The target is a putative quinol monooxygenase from Dehalobacter sp. DCM.

Target sequence: MFQHILVVKIKEGALDSIIKAANIAAEATRKEPGNIFYNLLQPVEAADTVIFVEGWENESDFLVHVNGAACQKFGETMDPAVAGVPQAYACRVLA

Starting binder, a nanobody numbered sequentially along its chain: QVQLVESGGGLVQAGGSLRLSCGASGTSFPVLKMGWYRQASGKQRELVASILLLGDTEYADSVKGRFTISRDNAKNTVYLQMNSLKPEDTAVYYCKAEAIGLWGLKDYWGQGTQVTVSS

All structures and shifts in binding described here are computer predictions, not measurements.

Does L53S leave predicted binding better or worse? In CDR2, the binder's L53 hydrogen bonds to the target's E59 through its backbone alone.

Better, by prediction. Serine keeps that bond and adds another from its side chain, while the binder's P30 gains contact with the target's Y89. A small hydroxyl group probably suits the neighbouring carboxylate better than a greasy leucine does. This mutant becomes the working design.

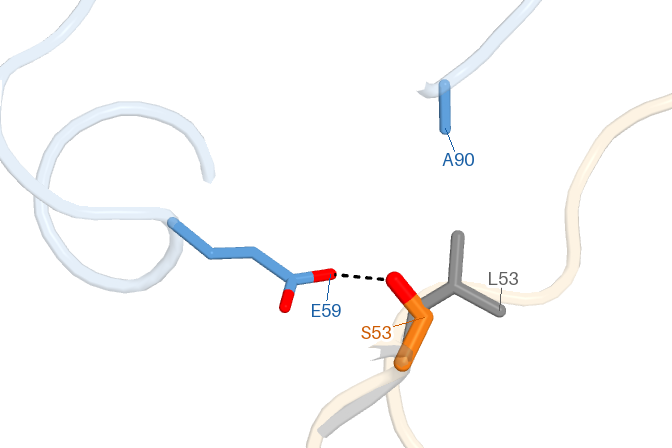
L53S with the target's E59 and A90, showing the old side chain in gray, the new one in orange and target residues in blue. Only one of the repeated predictions is pictured each time, with dashes for its possible hydrogen bonds; some don't hold up in repeat predictions, and the text doesn't count them.

Imagine the working design with L54K. How would its computed affinity compare? This CDR2 leucine lies against the target's F2, E59 and R92, and its backbone also bonds to E59.

Predicted affinity is far lower, and no reliable bound arrangement emerges. Lysine might seem a good partner for E59, but it likely gives up nonpolar contact with F2 and brings a positive charge close to R92. L54 stays.

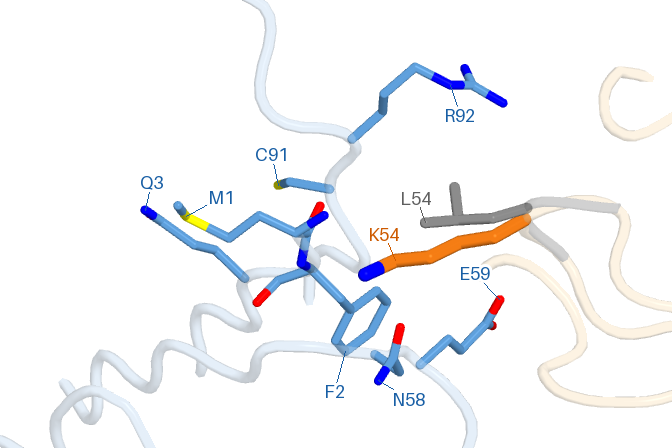
L54K laid onto the earlier design's pose, with target residues including F2, E59 and R92.

Is L54G+L102D+L105M likely to make the binder stickier? Besides L54, this replaces two CDR3 leucines: L102, which touches the target's D79, V82 and P86, and L105, which touches its L63, V66 and N67.

No, it is expected to be much less sticky. Glycine keeps only the backbone bond, and D102 just grazes the like-charged D79. M105 preserves the old contacts, and the binder's W103 picks up the target's D79 and V82. Lost packing at 54 and 102 is the likely cost, though their shares cannot be separated.

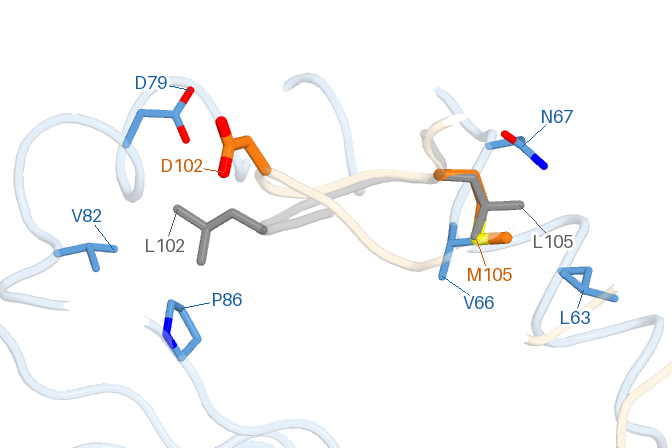
L105M and L102D with the target's L63, V66, N67, D79, V82 and P86.

Would L52S strengthen or weaken modelled binding? The binder's L52, in CDR2, rests on a target helix at E59, S60 and L63.

It weakens predicted binding sharply, leaving no convincing complex. Serine is probably too small and polar to cover this stretch of helix. The same swap that helps at 53 is costly one position away, so the leucine remains.

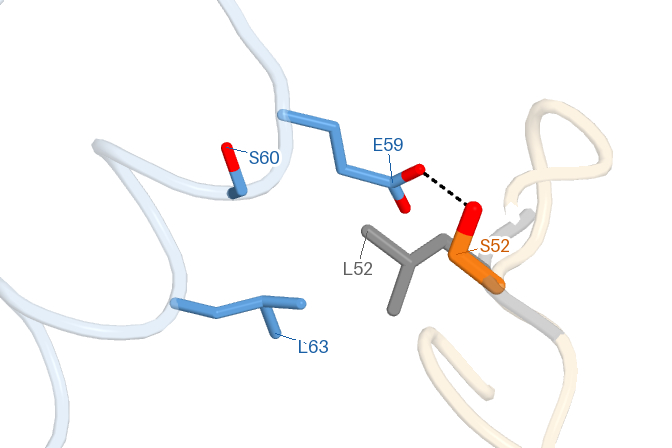
L52S with the target's E59, S60 and L63.

Picture a version carrying F29D+S53T+G104K. Where would its predicted affinity fall? The binder's F29, in CDR1, contacts the target's P86 and A88, S53 bonds to E59, and G104 in CDR3 brushes the target's V66.

Computed affinity is about the same. D29 has no steady partner, T53 keeps both hydrogen bonds, and K104 skims V66 and D79, while the binder's L105 loses the target's N67. Threonine's hydroxyl appears able to stand in for serine's, although gains and losses could be cancelling. The working design is unchanged.

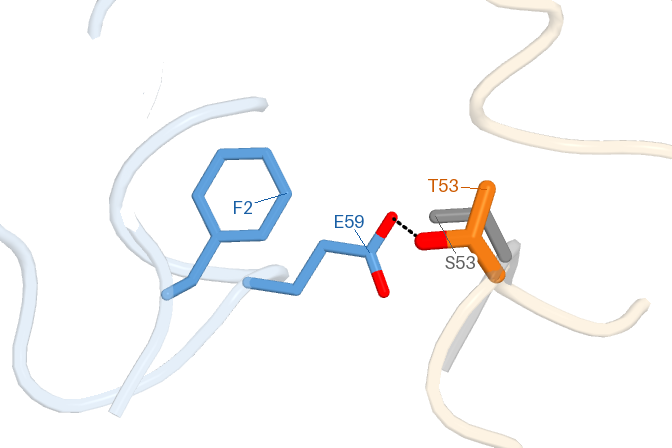
S53T with the target's F2 and E59.

Is P30F+L54M+W103I expected to give a stickier binder? P30 in CDR1 sits on the target strand at A88, Y89 and A90, and L54 on F2, E59 and R92. In CDR3, W103 nestles among the target's L6, F52, F74, G75 and M78.

No, the prediction is less sticky. M54 retains leucine's contacts, but F30 touches only A90, and I103 trades the whole pocket for D79. The binder's F29 also loses the target's P86 and A88, and its I100 loses H4. Emptying the tryptophan's hydrophobic pocket is a plausible cause, but the change at 30 may contribute too.

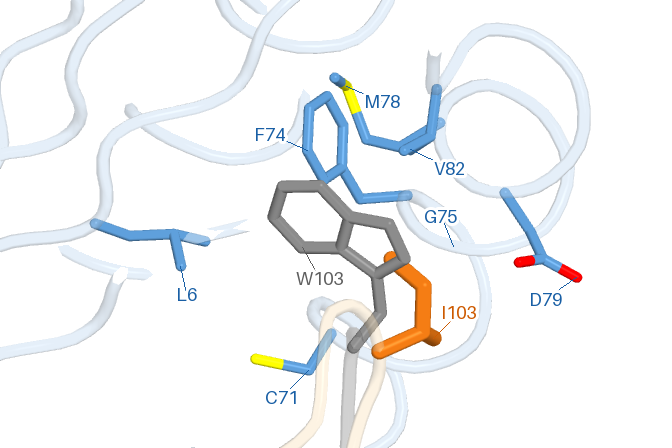
W103I with target residues including L6, F74, G75, M78 and D79.

Is computed binding better or worse with S53R, which replaces the serine that bonds to the target's E59 through both backbone and side chain?

Far worse in the prediction, with no dependable docked structure. Arginine could in principle form a salt bridge with E59, but it is probably too long for a spot where serine and threonine fit. S53 is retained.

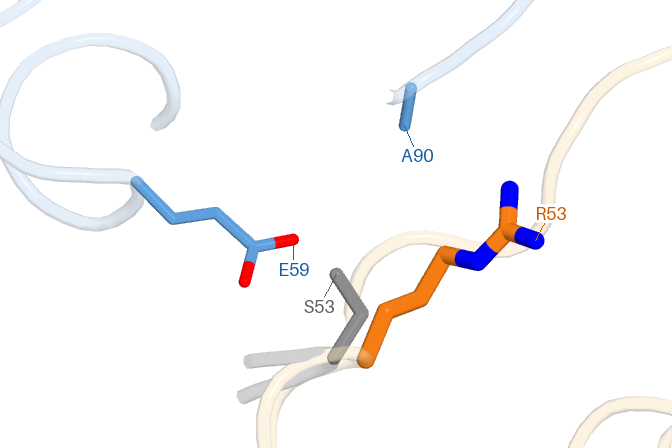
S53R with the target's E59 and A90.

Suppose the working design takes on P30L+L52R+L105I. What happens to its predicted affinity? P30 lies along the target's A88 to A90, L52 on E59, S60 and L63, and L105 on L63, V66 and N67.

Modelled affinity drops steeply, and the binder finds no clear placement. A long, charged residue at 52 may spoil the packing on the helix, in keeping with the loss seen for serine there, but the other two changes could share the blame.

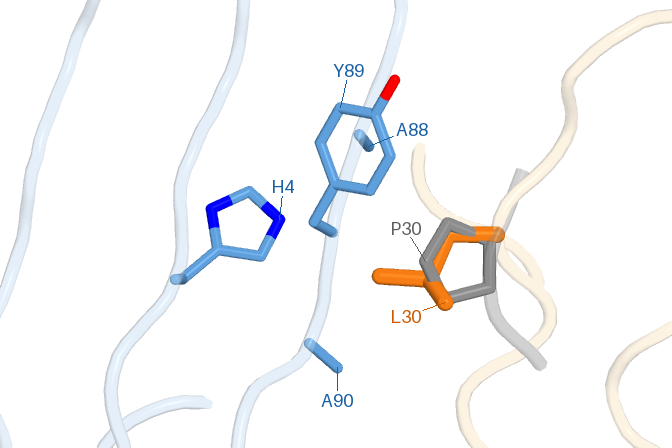
P30L with the target's H4, A88, Y89 and A90.

Is P30A likely to tighten the binder's hold? It removes only the proline ring that meets the target's A88, Y89 and A90.

No, a looser hold is predicted. Alanine makes just a glancing contact with A90. Proline likely supplies both a compact surface that matches the strand and a stiff backbone that shapes CDR1, so it stays.

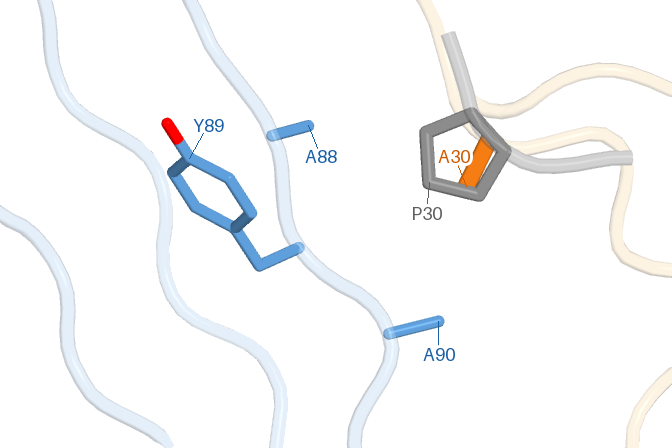
P30A with the target's A88, Y89 and A90.

Does F29L+S53V+L54Y help or hurt modelled binding? F29 touches the target's P86 and A88, S53 bonds to E59, and L54 fits against F2, E59 and R92.

It hurts predicted binding badly, and no trustworthy complex forms. Valine is close to threonine in shape but has no hydroxyl to offer E59, and tyrosine may be too bulky at 54. Neither explanation is tested on its own here.

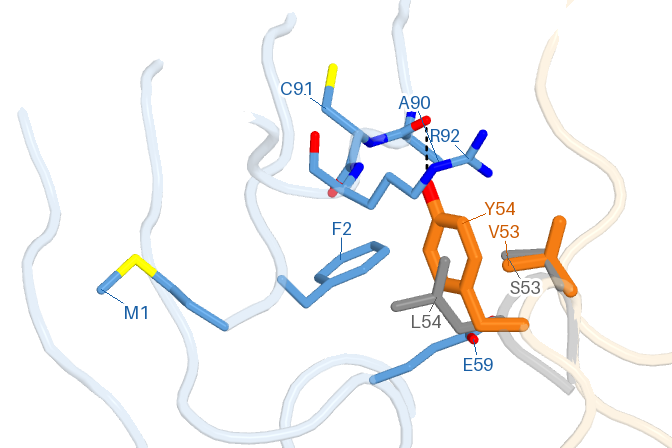
L54Y and S53V with target residues including F2, E59 and R92.

Consider a binder that differs by A99I+I100L+D107E, all in CDR3. How would its computed affinity compare? I100 contacts the target's H4 and F62, while A99 and D107 have no steady contact with the target.

Predicted affinity is higher. L100 keeps H4 and F62 and also reaches V66, although the binder's L52 slips off the target's L63. Leucine branches farther from the backbone than isoleucine, which may fit this hydrophobic patch better. I99 and E107 still make no lasting contact, but they could influence the loop's shape, so the credit belongs to the set. All three join the working design.

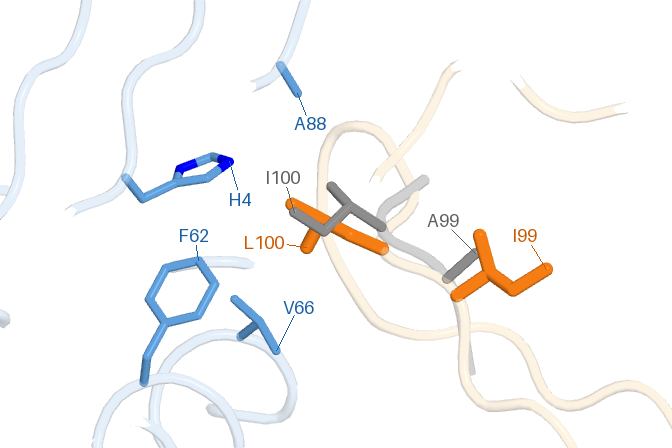
I100L and A99I with the target's H4, F62, V66 and A88.

Is K33Y expected to make the binder stickier? In the working design, this CDR1 lysine leans on the target's L63.

No, predicted binding is roughly unchanged. Tyrosine only brushes L63, so its ring apparently finds little extra surface to bury. The lysine is kept.

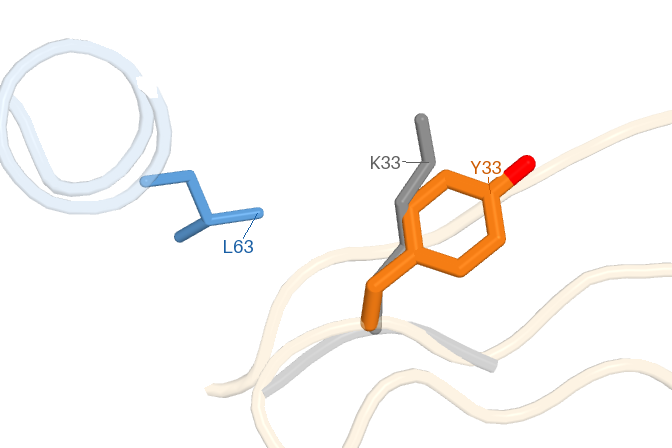
K33Y with the target's L63.

Does the binder fare better or worse with F29V+P30M+L54V? F29 now touches just the target's A88, P30 covers A88 to A90, and L54 meets F2, E59 and R92.

Much worse, as modelled. V29 has no stable contact, M30 holds only A90, and V54 keeps F2 and E59 but no longer reaches R92. The binder's L52 regains the target's L63, yet L100 loses F62 and W103 loses M78. All three replacements are nonpolar, which suggests that shape matters here as well as greasiness.

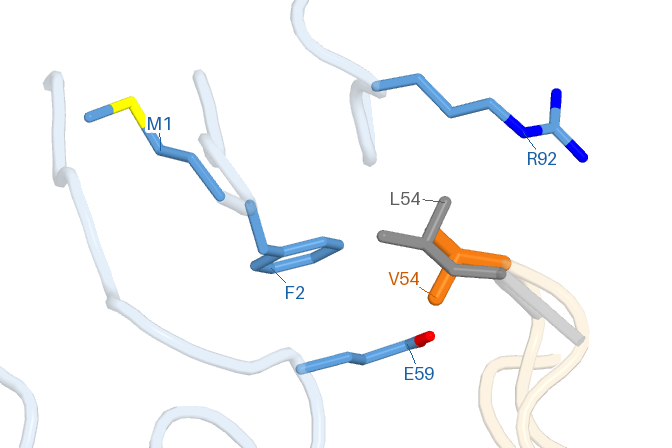
L54V with the target's M1, F2, E59 and R92.

Imagine F29D alone, putting a carboxylate in place of the ring that touches the target's A88. How would modelled affinity respond?

It comes out comparable in the prediction, even though aspartate makes no steady contact. The phenylalanine probably sits at the rim of the interface and contributes little, which agrees with the earlier neutral mutant containing F29D. With nothing gained, F29 remains.

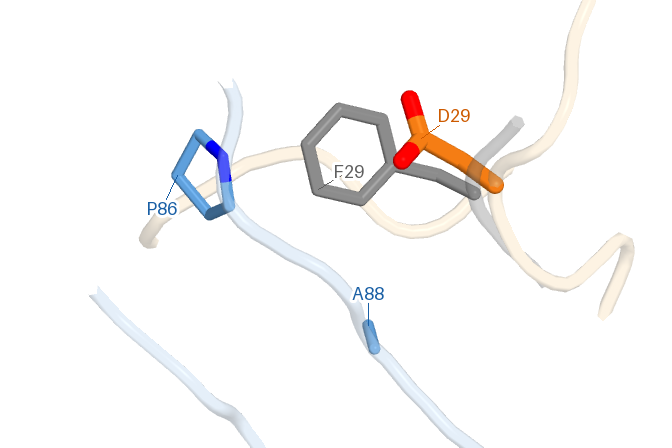
F29D with the target's P86 and A88.

Is L54R likely to add stickiness? The outgoing leucine contacts the target's F2, E59 and R92, with a backbone bond to E59.

No, the binder is expected to be far less sticky, and it has no well-defined position on the target. As with lysine, a long positive side chain seems a poor match for F2 and R92, whatever attraction E59 offers.

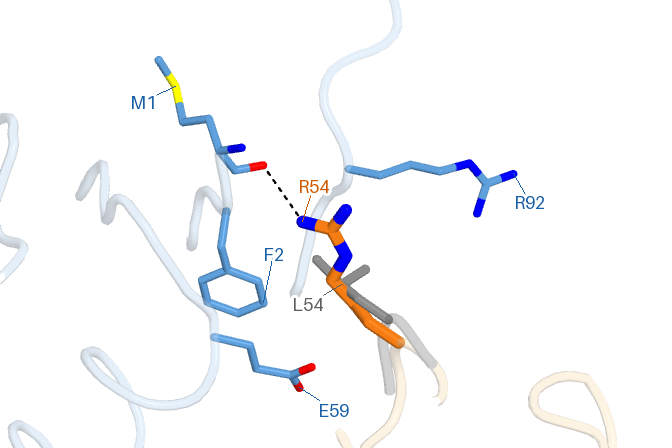
L54R with the target's M1, F2, E59 and R92.

Is L52Y+S53V+L54R predicted to bind more strongly or more weakly? These consecutive CDR2 residues all meet the target's E59, with L52 also touching S60, and L54 touching F2 and R92.

Far more weakly, by prediction, again without a credible complex. L54R is heavily damaging by itself and could account for the result, so this mutant says little about tyrosine at 52 or valine at 53.

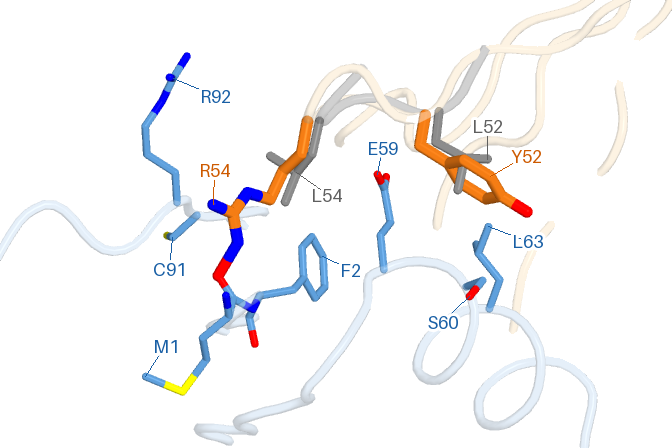
L54R and L52Y with target residues including F2, E59, S60, L63 and R92.

Take a version with P30R+L52V+L102F. Where does its predicted affinity land? P30 rests on the target's A88 to A90, L52 on E59 and S60, and L102 now on L6 and P86.

Computed affinity is far lower, and the binding arrangement is uncertain. Arginine removes the proline's ring, valine shortens the reach at 52, and phenylalanine may crowd the space around 102. Any of these could be responsible.

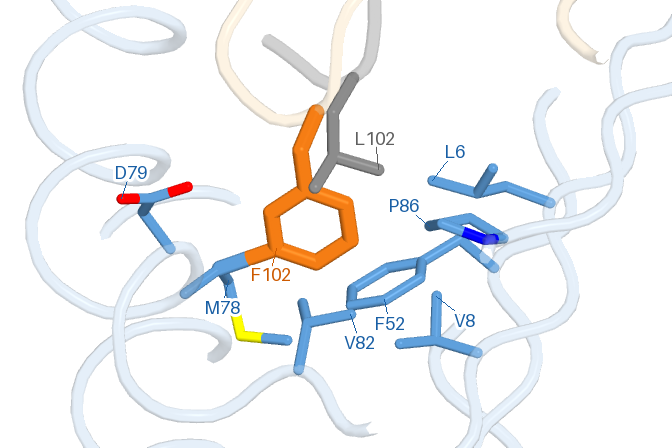
L102F with target residues including L6, M78, V82 and P86.

Is G104K on its own likely to make the binder stickier? The CDR3 glycine has only a faint contact with the target's V66.

Yes, it is predicted to be stickier. K104 has no steady partner. The binder's L52 recovers the target's L63, while K33 loses L63, L54 loses its packing on E59, and L100 loses H4. These contacts do not explain the gain, though replacing a flexible glycine may steady the loop. The earlier, neutral mutant with G104K had two other changes and a different CDR3 background. This time the lysine is carried forward.

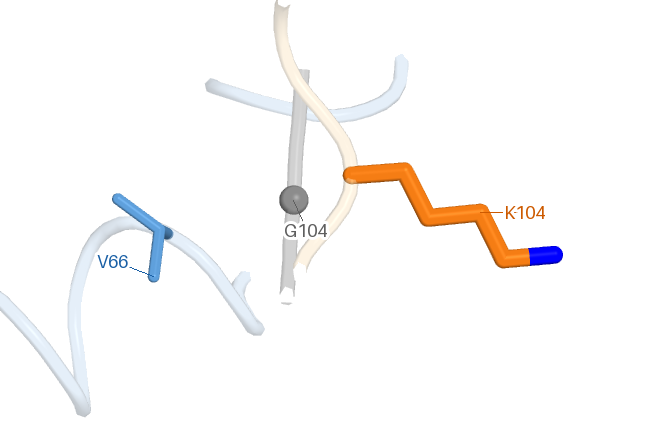
G104K with the target's V66.

The best design overall carries L53S+A99I+I100L+G104K+D107E. It is predicted to bind far better than the starting nanobody, with a confidently modelled interface.

Final sequence: QVQLVESGGGLVQAGGSLRLSCGASGTSFPVLKMGWYRQASGKQRELVASILSLGDTEYADSVKGRFTISRDNAKNTVYLQMNSLKPEDTAVYYCKAEILGLWKLKEYWGQGTQVTVSS

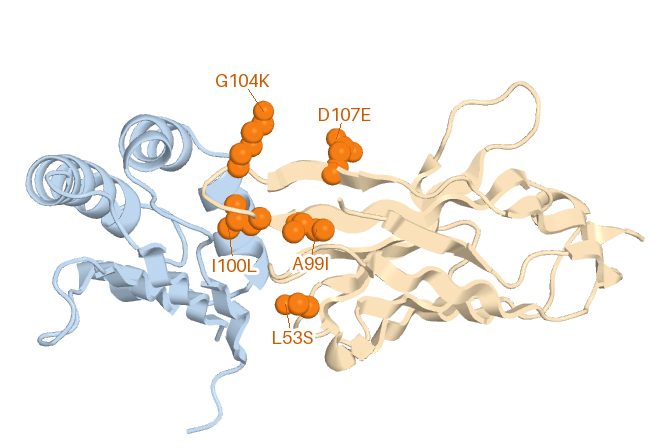
The whole final complex, with the target in pale blue, the binder in pale orange and the side chains that differ from the start as orange spheres.

For this target, the predictions favor a mostly hydrophobic interface with a polar anchor at its E59. In the binder's CDR2, that means a small hydroxyl side chain at 53 to bond with E59, flanked by leucines: L52 on the target's E59, S60 and L63, and L54 on its F2 and R92. The backbones of 53 and 54 bond to E59 as well.

In CDR3, the favored design places W103 in the pocket formed by the target's L6, F52, C71, F74, G75 and M78. Around it, the binder's L100 covers F62 and V66, L102 covers V82 and P86, and L105 covers L63 and V66, though none of these four positions is tested by a single change. Lysine is preferred to glycine at 104 in this loop despite making no steady contact. In CDR1, the predictions favor proline at 30 against the target's A88 to A90. The unvaried L32 rests on the target's F62 and L63, while binder positions 29 and 33 look more forgiving.

The predictions argue against chasing E59 with arginine at 53 or with lysine or arginine at 54, against shrinking L52 to serine, and against giving up P30. More tentatively, they discourage a smaller residue at 103 or an acidic one at 102, beside the target's D79.